# A minibinder on the sheet and helix of a DUF1643 protein

The starting design is a helical minibinder of 66 residues that lies across several strands and a neighbouring helix of its target, a DUF1643 domain-containing protein from Cystobacterineae. The structures and binding effects described here are a prediction model's presumably sensible guesses, and none has been measured.

Target sequence: MSAQIPVLHIRHPDGMCTCGGATCHPSWATFSECGGYRYALGRRWADGPALAVIGHNPSTADESVDDPTIRRCIGFAKRDGFGALLMLNLCAWRDTNPKGLDLLVDPIGPENDSAILDGIRTAGRVLAAWGALAGQSKSQAVRERAFNVLRLLAPIVPVYALKVGKDGSPGHPLYLRGDLPMVIYREGRS

Starting binder: MMTLEEFKELFKDRELKNSTTVMMLAFNAGMLMADITAEELLEIVVEKRGDYSEKERELVKNILNQ

Predicted starting complex, target first:
């Protein structure tokens, strides 16, 4: 028998429950000290495993505010029975324009590989969702990033995608139908 | 569900060098253990790193919903 605990909940505009008070459901993000890199962002709405999504790079979302990509990812995670979202990225540098990464010395971030590896350790599924732009970057580091992340992950876990483009890239969730099933993108180690 | 001893063994080689690494440890603890407390997690941080900030304490409590 469990006690009933009153909880104040603050909903985001998309109907997700998050609280501005100290007792609300987990809503968090981790940034570099300078604030330029966002290494991971978490949202929880139920018990159960997290869907880990690997996007291109962070945009405007932070510990309490969702952007359109995060809202779409939450939708896919809820649809497929996950209790949480863990948002990760190929490159951790935060910019609303992905081409802004082309001129940076380090668009990836020194903690990004470890954040990805830590995040997938307990994820219920890993979804690749970074789109086609990384392969088109003027930055060699950005162009190589998808390959390097898949090399990190494939010995450990299968990687899923919602759609695979003609160029082999996994579709970005913002532009995809909500009813697309997740399919194997890389098999992982058996 | 994993015991605290099993969790410590699983992460024994993980350096906890900044707030990101501490937050990812807390995330994994919440996924792997039903009843870990923020205090227990922060004791692991102290054992490995010697200290934690008040900000890290609050972040761990938030991730563990405590």
């Amino acid at each position: 028998m469990s006690a009933q605990i009153p909880v104040l909940h603050i909903r985001h505009p998309d109907g997700m429950c998050t609280c501005g008070g100290a007792t609300c459901h987990p809503s968090w993000a981790t940034f570099s000290e300078c604030g330029g890199y966002r290494y991971a962002l978490g949202r929880r709405w139920a018990d159960g495993p997290a869907l880990a999504v690997i996007g291109h790079n962070p945009s405007t979302a932070d510990e309490s505010v969702d952007d359109p990509t995060i809202r779409r990812c939450i939708g896919f995670a809820k649809r497929d029975g996950f209790g949480a979202l863990l948002m990760l990225n190929l490159c951790a540098w935060r910019d609303t324009n992905p081409k802004g990464l082309d001129l940076l010395v380090d668009p990836i971030g020194p903690e990004n590989d470890s954040a990805i590896l830590d995040g997938i350790r307990t994820a219920g599924r890993v979804l690749a969702a970074w789109g086609a732009l990384a392969g088109q970057s003027k930055s060699q580091a950005v162009r190589e990033r998808a390959f390097n992340v898949l090399r990190l992950l494939a010995p450990i876990v299968p990687v899923y995608a919602l759609k695979v483009g003609k160029d082999g890239s996994p579709g970005h969730p913002l532009y995809l139908r909500g009813d697309l099933p997740m399919v194997i993108y890389r098999e992982g180690r058996s | 569900m994993m015991t605290l001893e099993e969790f410590k063994e699983l992460f024994k080689d993980r350096e906890l060098k900044n707030s990101t690494t501490v937050m990812m440890l807390a995330f994994n603890a919440g996924m792997l253990m039903a009843d870990i407390t923020a205090e227990e997690l922060l004791e692991i941080v102290v054992e490995k790193r010697g200290d934690y900030s008040e900000k890290e304490r609050e972040l761990v409590k938030n991730i563990l919903n405590q």

The binder's second helix forms the middle of the interface. Its T20, M23 and F27 face the target's strands around W28, T30, Y39 and L86, while its M24, N28, M31 and L32 follow the target's helix at D118 and T122. On one flank, binder R14 and K17 form salt bridges to that helix. On the other, the binder's fourth helix and tail meet target P26, S27 and W28.

## The tail and the flanks

Trying N65→E sharply lowers predicted binding. Binder N65 rests against target P26, and with glutamate there the model cannot place the binder reliably. The added length or charge may be unwelcome, though such a peripheral contact hardly explains so large a loss.

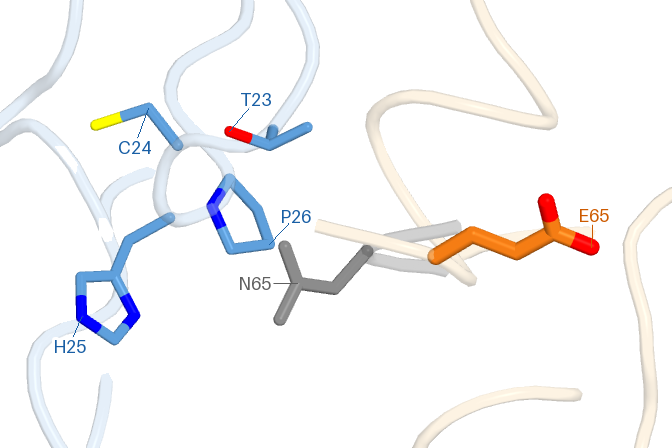
N65→E overlaid on the parent's pose near target H25 and P26, with the old side chain gray, the new one orange and target residues blue. In every panel, a dashed line is a polar contact in that particular model; the text follows the consensus of the predictions, so the two can differ.

The design with R14→K and M31→L shows a large loss in computed affinity and has no dependable pose. In the parent, binder R14 hydrogen-bonds to target S114 and pairs with D118, while binder M31 lies against target P49, A50 and T122. Lysine keeps the charge without arginine's reach, and leucine is shorter and less pliable than methionine, so either swap could be responsible.

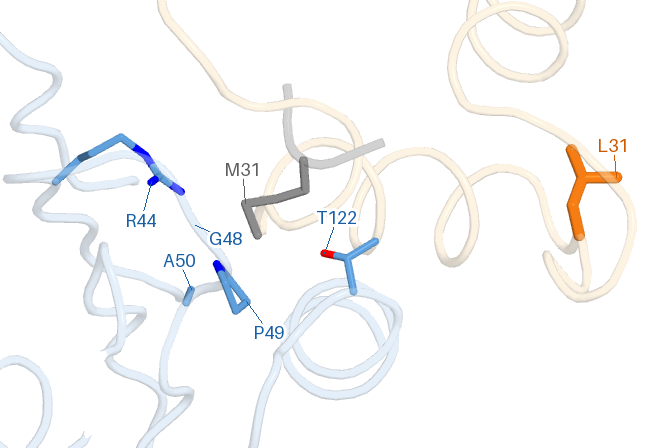
M31→L overlaid on the parent's pose beside target P49, A50 and T122.

## The two ends of the second helix

Set against the parent, still the starting design, T20→V is predicted to bind far less well. Binder T20 hydrogen-bonds to target T30 and leans on Y39. Valine has nearly the same shape but no hydroxyl, and losing that bond may be more than this parent can absorb, since no clear docking emerges.

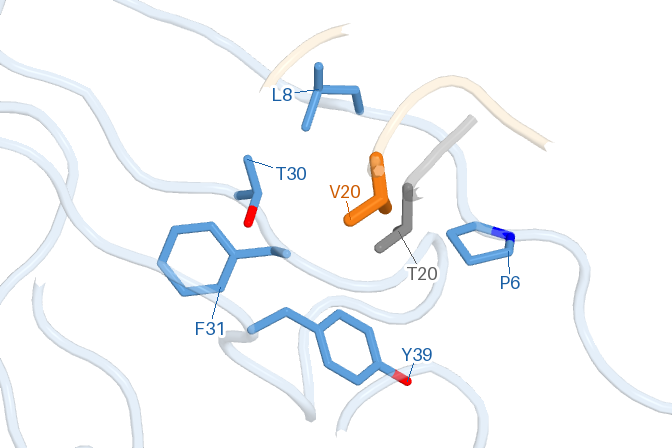
T20→V with target T30, F31 and Y39.

With T20→V and M23→G together, modelled affinity rises far above the parent's, and this design becomes the new parent. Binder V20 sits against target T30 and Y39. Binder M23 covered target W28 and T30, whereas glycine only grazes T30, and binder L59 from the fourth helix now reaches both. The hydrogen bond from binder N62 to the backbone of target S27 is lost.

Since the valine alone does badly, the improvement traces to M23→G. Glycine usually costs a helix some stability, but here removing the methionine probably lets the binder settle more snugly onto the strand.

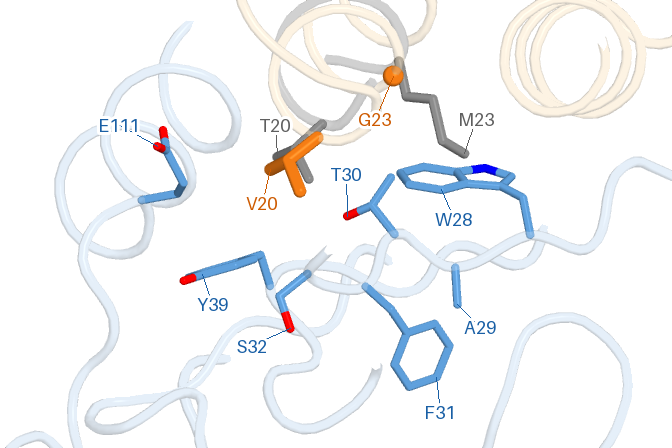
T20→V and M23→G with target W28, T30 and Y39.

Pairing K17→S with M31→E helps predicted binding, and both swaps are carried forward. Binder position 17 gives up its salt bridge to target E111 and makes no lasting contact. At binder position 31, glutamate leaves target P49, stays against T122 and forms a salt bridge with R44. That new charge pair is a plausible source of the gain, but the swaps are not tested separately.

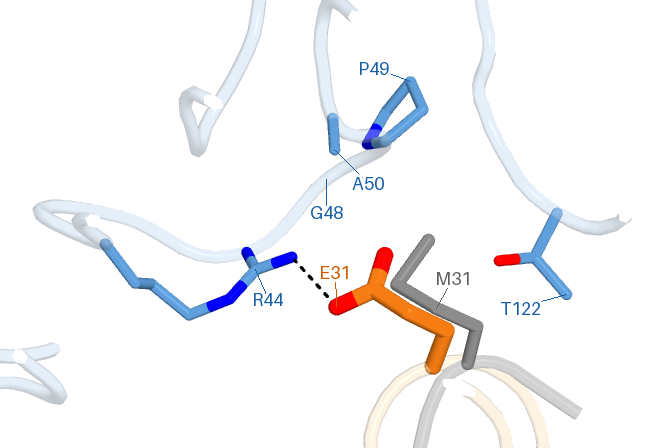
M31→E with target R44, P49 and T122.

## The central patch and its rim

When L10→F and F27→S are tried, modelled binding drops steeply. In the parent, binder F27 nestles among target W28, A50 and L86, and binder L10 only brushes target R121. The new design docks differently, with its F10 against target G100, L103 and L104, and its S27 touching target G35 and hydrogen-bonding to the backbone of C34. A small polar serine probably cannot hold the original hydrophobic patch, although the new phenylalanine may also encourage the move.

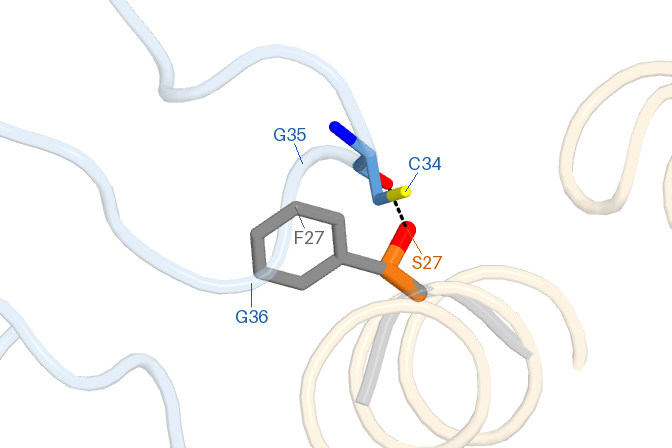
F27→S near target C34 and G35, with the parent overlaid on the new pose.

The combination of L59→R and I63→Y brings a heavy loss in expected affinity. Both original binder residues lie on target W28, with L59 also touching T30, and their replacements leave the docking uncertain. A charge and a bulkier ring may fit poorly where compact aliphatic side chains cover the tryptophan.

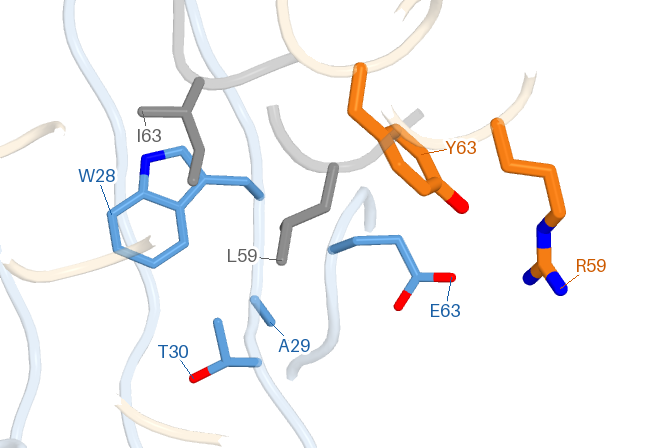
L59→R and I63→Y overlaid on the parent's pose at target W28 and T30.

Compared with the parent, the design carrying L10→R and M24→R is far inferior in predicted binding and finds no settled position. Binder M24 lies against target D118, so an arginine might seem a natural partner. But methionine may suit this closely packed spot better than a charged group that must shed water, and binder R10 could also repel target R121.

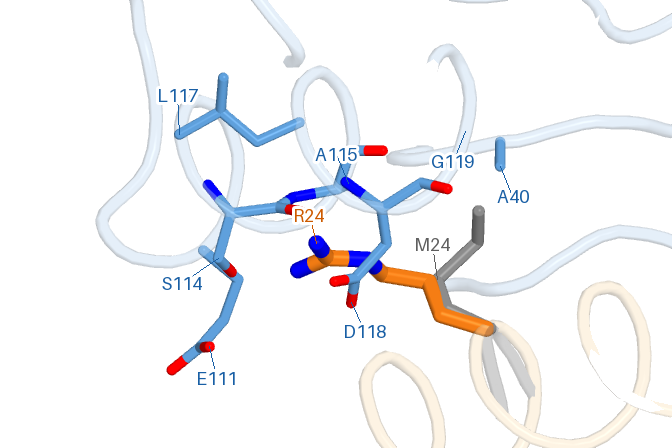
M24→R overlaid on the parent's pose near target S114, A115 and D118.

With N28→Y and N65→D on the binder, computed affinity falls greatly and the placement becomes unreliable. Binder N28 hydrogen-bonds to target T122 and the backbone of D118, an arrangement that a large tyrosine is unlikely to reproduce. The aspartate also puts an acid beside target P26, where glutamate already did poorly, so the cause remains ambiguous.

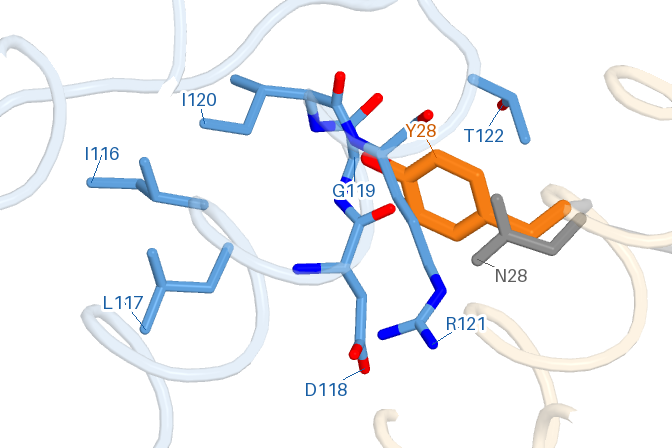
N28→Y overlaid on the parent's pose beside target D118 and T122.

Making R14→W and I63→V together badly hurts modelled binding, leaving no convincing complex. Tryptophan cannot replace the salt bridge from binder R14 to target D118, and is unlikely to keep its hydrogen bond to S114. Valine, meanwhile, shortens a side chain that rests on target W28.

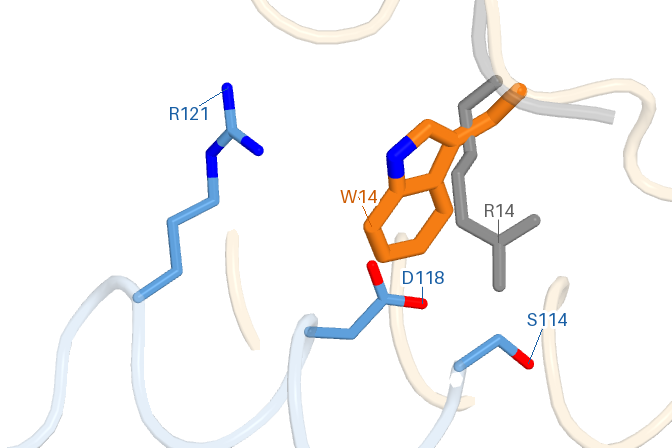
R14→W overlaid on the parent's pose near target S114, D118 and R121.

Trying F27→I with L32→F sends predicted binding far down, again without a trustworthy pose. A branched isoleucine may cover target W28, A50 and L86 less well than the flat ring does. Phenylalanine at binder position 32 could also crowd target T122, where leucine fits.

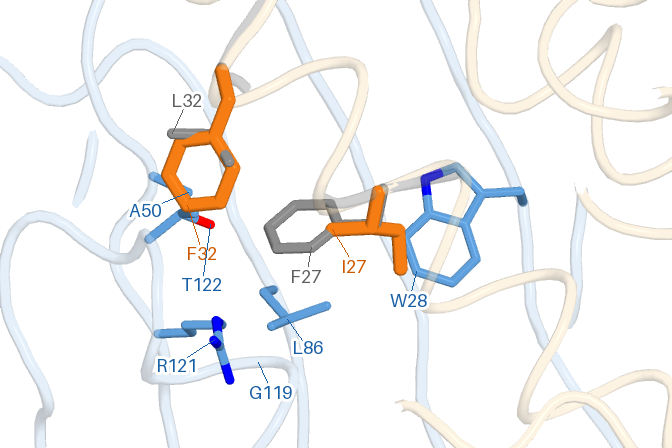
F27→I and L32→F overlaid on the parent's pose with target W28, A50, L86 and T122.

The design with F27→W and L59→V shows essentially no change in computed affinity, and the parent is kept. Binder W27 touches the same target residues as the phenylalanine, W28, A50 and L86, suggesting that the patch accepts a larger aromatic ring. Binder V59 loses target W28 and scarcely reaches T30, while binder N65 picks up target H25. Gains and losses may be cancelling.

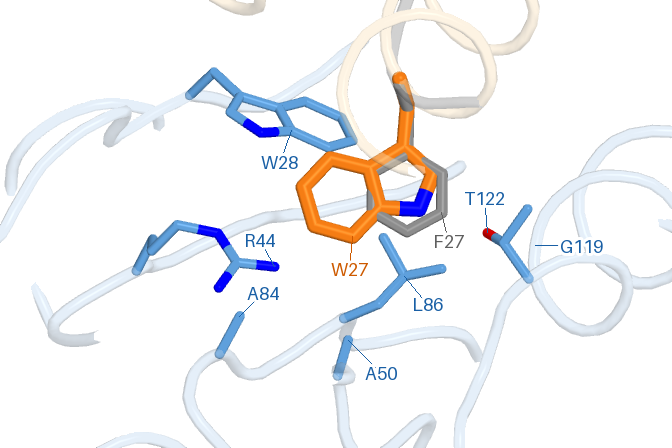
F27→W among target W28, A50 and L86.

## Polar contacts and their neighbours

Set against the parent, V20→T is superior in predicted binding, and it is carried forward. The restored threonine hydrogen-bonds to target T30 while keeping the packing against T30 and Y39. Elsewhere, the backbone of binder L10 gains a hydrogen bond to target R121, binder M24 reaches target L86, and binder E31 bonds to the backbone of target A50. Binder N28 loses its bond to the backbone of target D118.

Threonine is thus preferred with either methionine or glycine at binder position 23, probably for its hydroxyl. The valine appears to have been a passenger alongside M23→G.

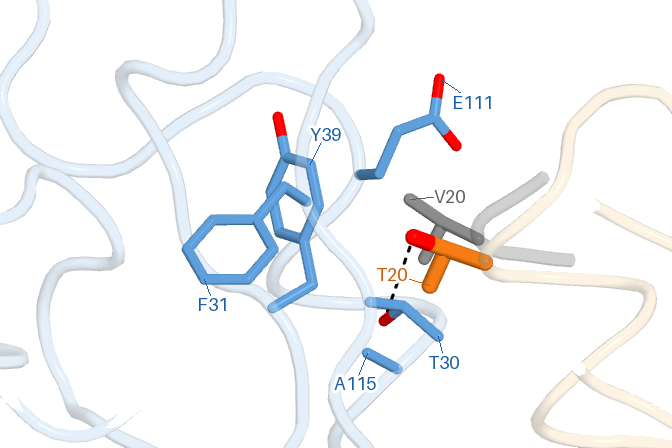
V20→T with target T30, F31 and Y39.

With N28→G and E31→M, expected affinity falls far below the new parent's. Glycine gives up the hydrogen bond to target T122, and methionine lies on target P49 and A50 without the glutamate's links to R44 and the A50 backbone. The binder shifts: its F27 trades target A50 for G42, and its L10 lets go of target R121. Those polar side chains may together fix how the helix sits.

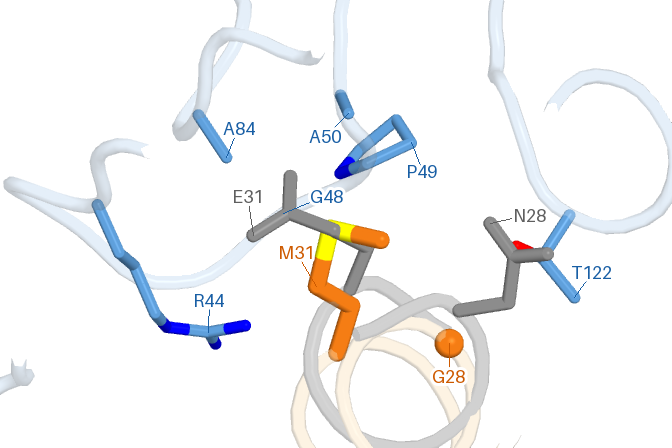
E31→M and N28→G near target R44, A50 and T122, with the parent overlaid on the new pose.

Combining S19→M with M24→Q greatly harms predicted binding and leaves the pose unresolved. Binder S19 only skims target T30 and F31, so methionine adds bulk at the edge. Binder M24 lies against target L86 and D118, where a polar amide may be a poor substitute for its hydrophobic tip.

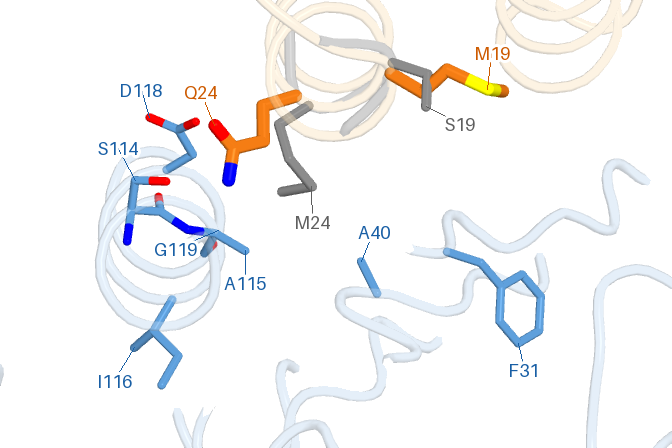
M24→Q and S19→M overlaid on the parent's pose near target F31, A115 and D118.

When R14→E and F27→Y are tried, modelled binding collapses and no firm placement remains. Glutamate puts a like charge beside target D118 in place of a salt bridge. Tyrosine brings a hydroxyl into the largely nonpolar patch of target W28, A50 and L86. Either could account for the loss.

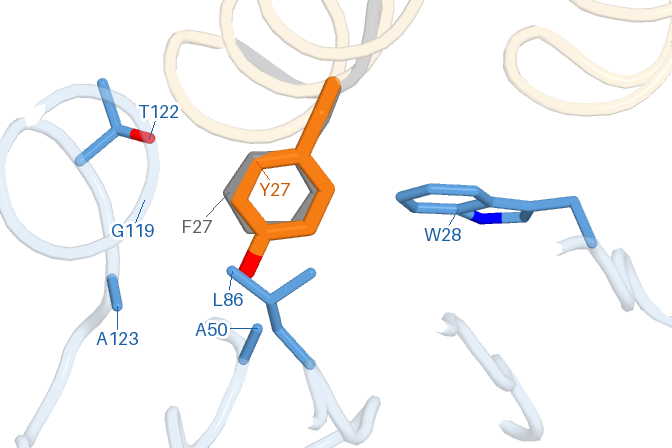
F27→Y overlaid on the parent's pose among target W28, A50 and L86.

## The interface as a whole

The best design is the parent produced by V20→T. It differs from the start by K17→S, M23→G and M31→E, and is predicted to bind far better, with a confidently modelled interface.

Final binder: MMTLEEFKELFKDRELSNSTTVGMLAFNAGELMADITAEELLEIVVEKRGDYSEKERELVKNILNQ

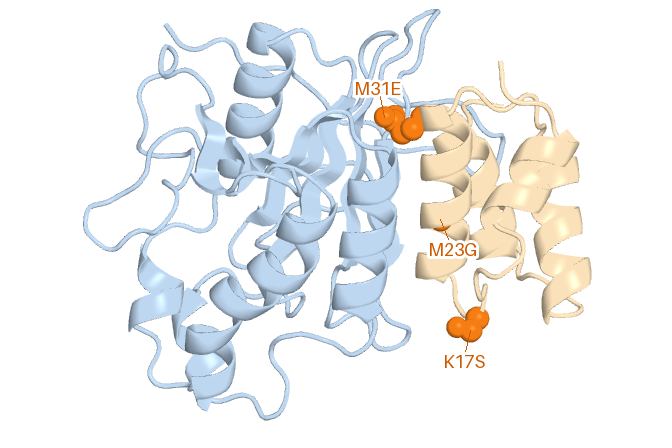
The final complex, with the target pale blue, the binder pale orange and the side chains that differ from the start as orange spheres.

Against the target's strands, the predictions favor threonine at binder position 20 to bond with target T30, and glycine over methionine at 23. These are the best isolated preferences. They also favor a nonpolar aromatic ring at binder position 27 for the patch of target W28, A50 and L86, with methionine at binder 24 and aliphatic side chains at 59 and 63 around it.

Around that core, they favor matched polar partners: binder R14 with target D118, binder N28 with target T122, and binder E31 with target R44. They argue against glutamate at binder position 65 and, on the weaker evidence of paired swaps, against polar or charged side chains at 24, 27 and 59, loss of the ring at 27, and replacement of R14 or N28.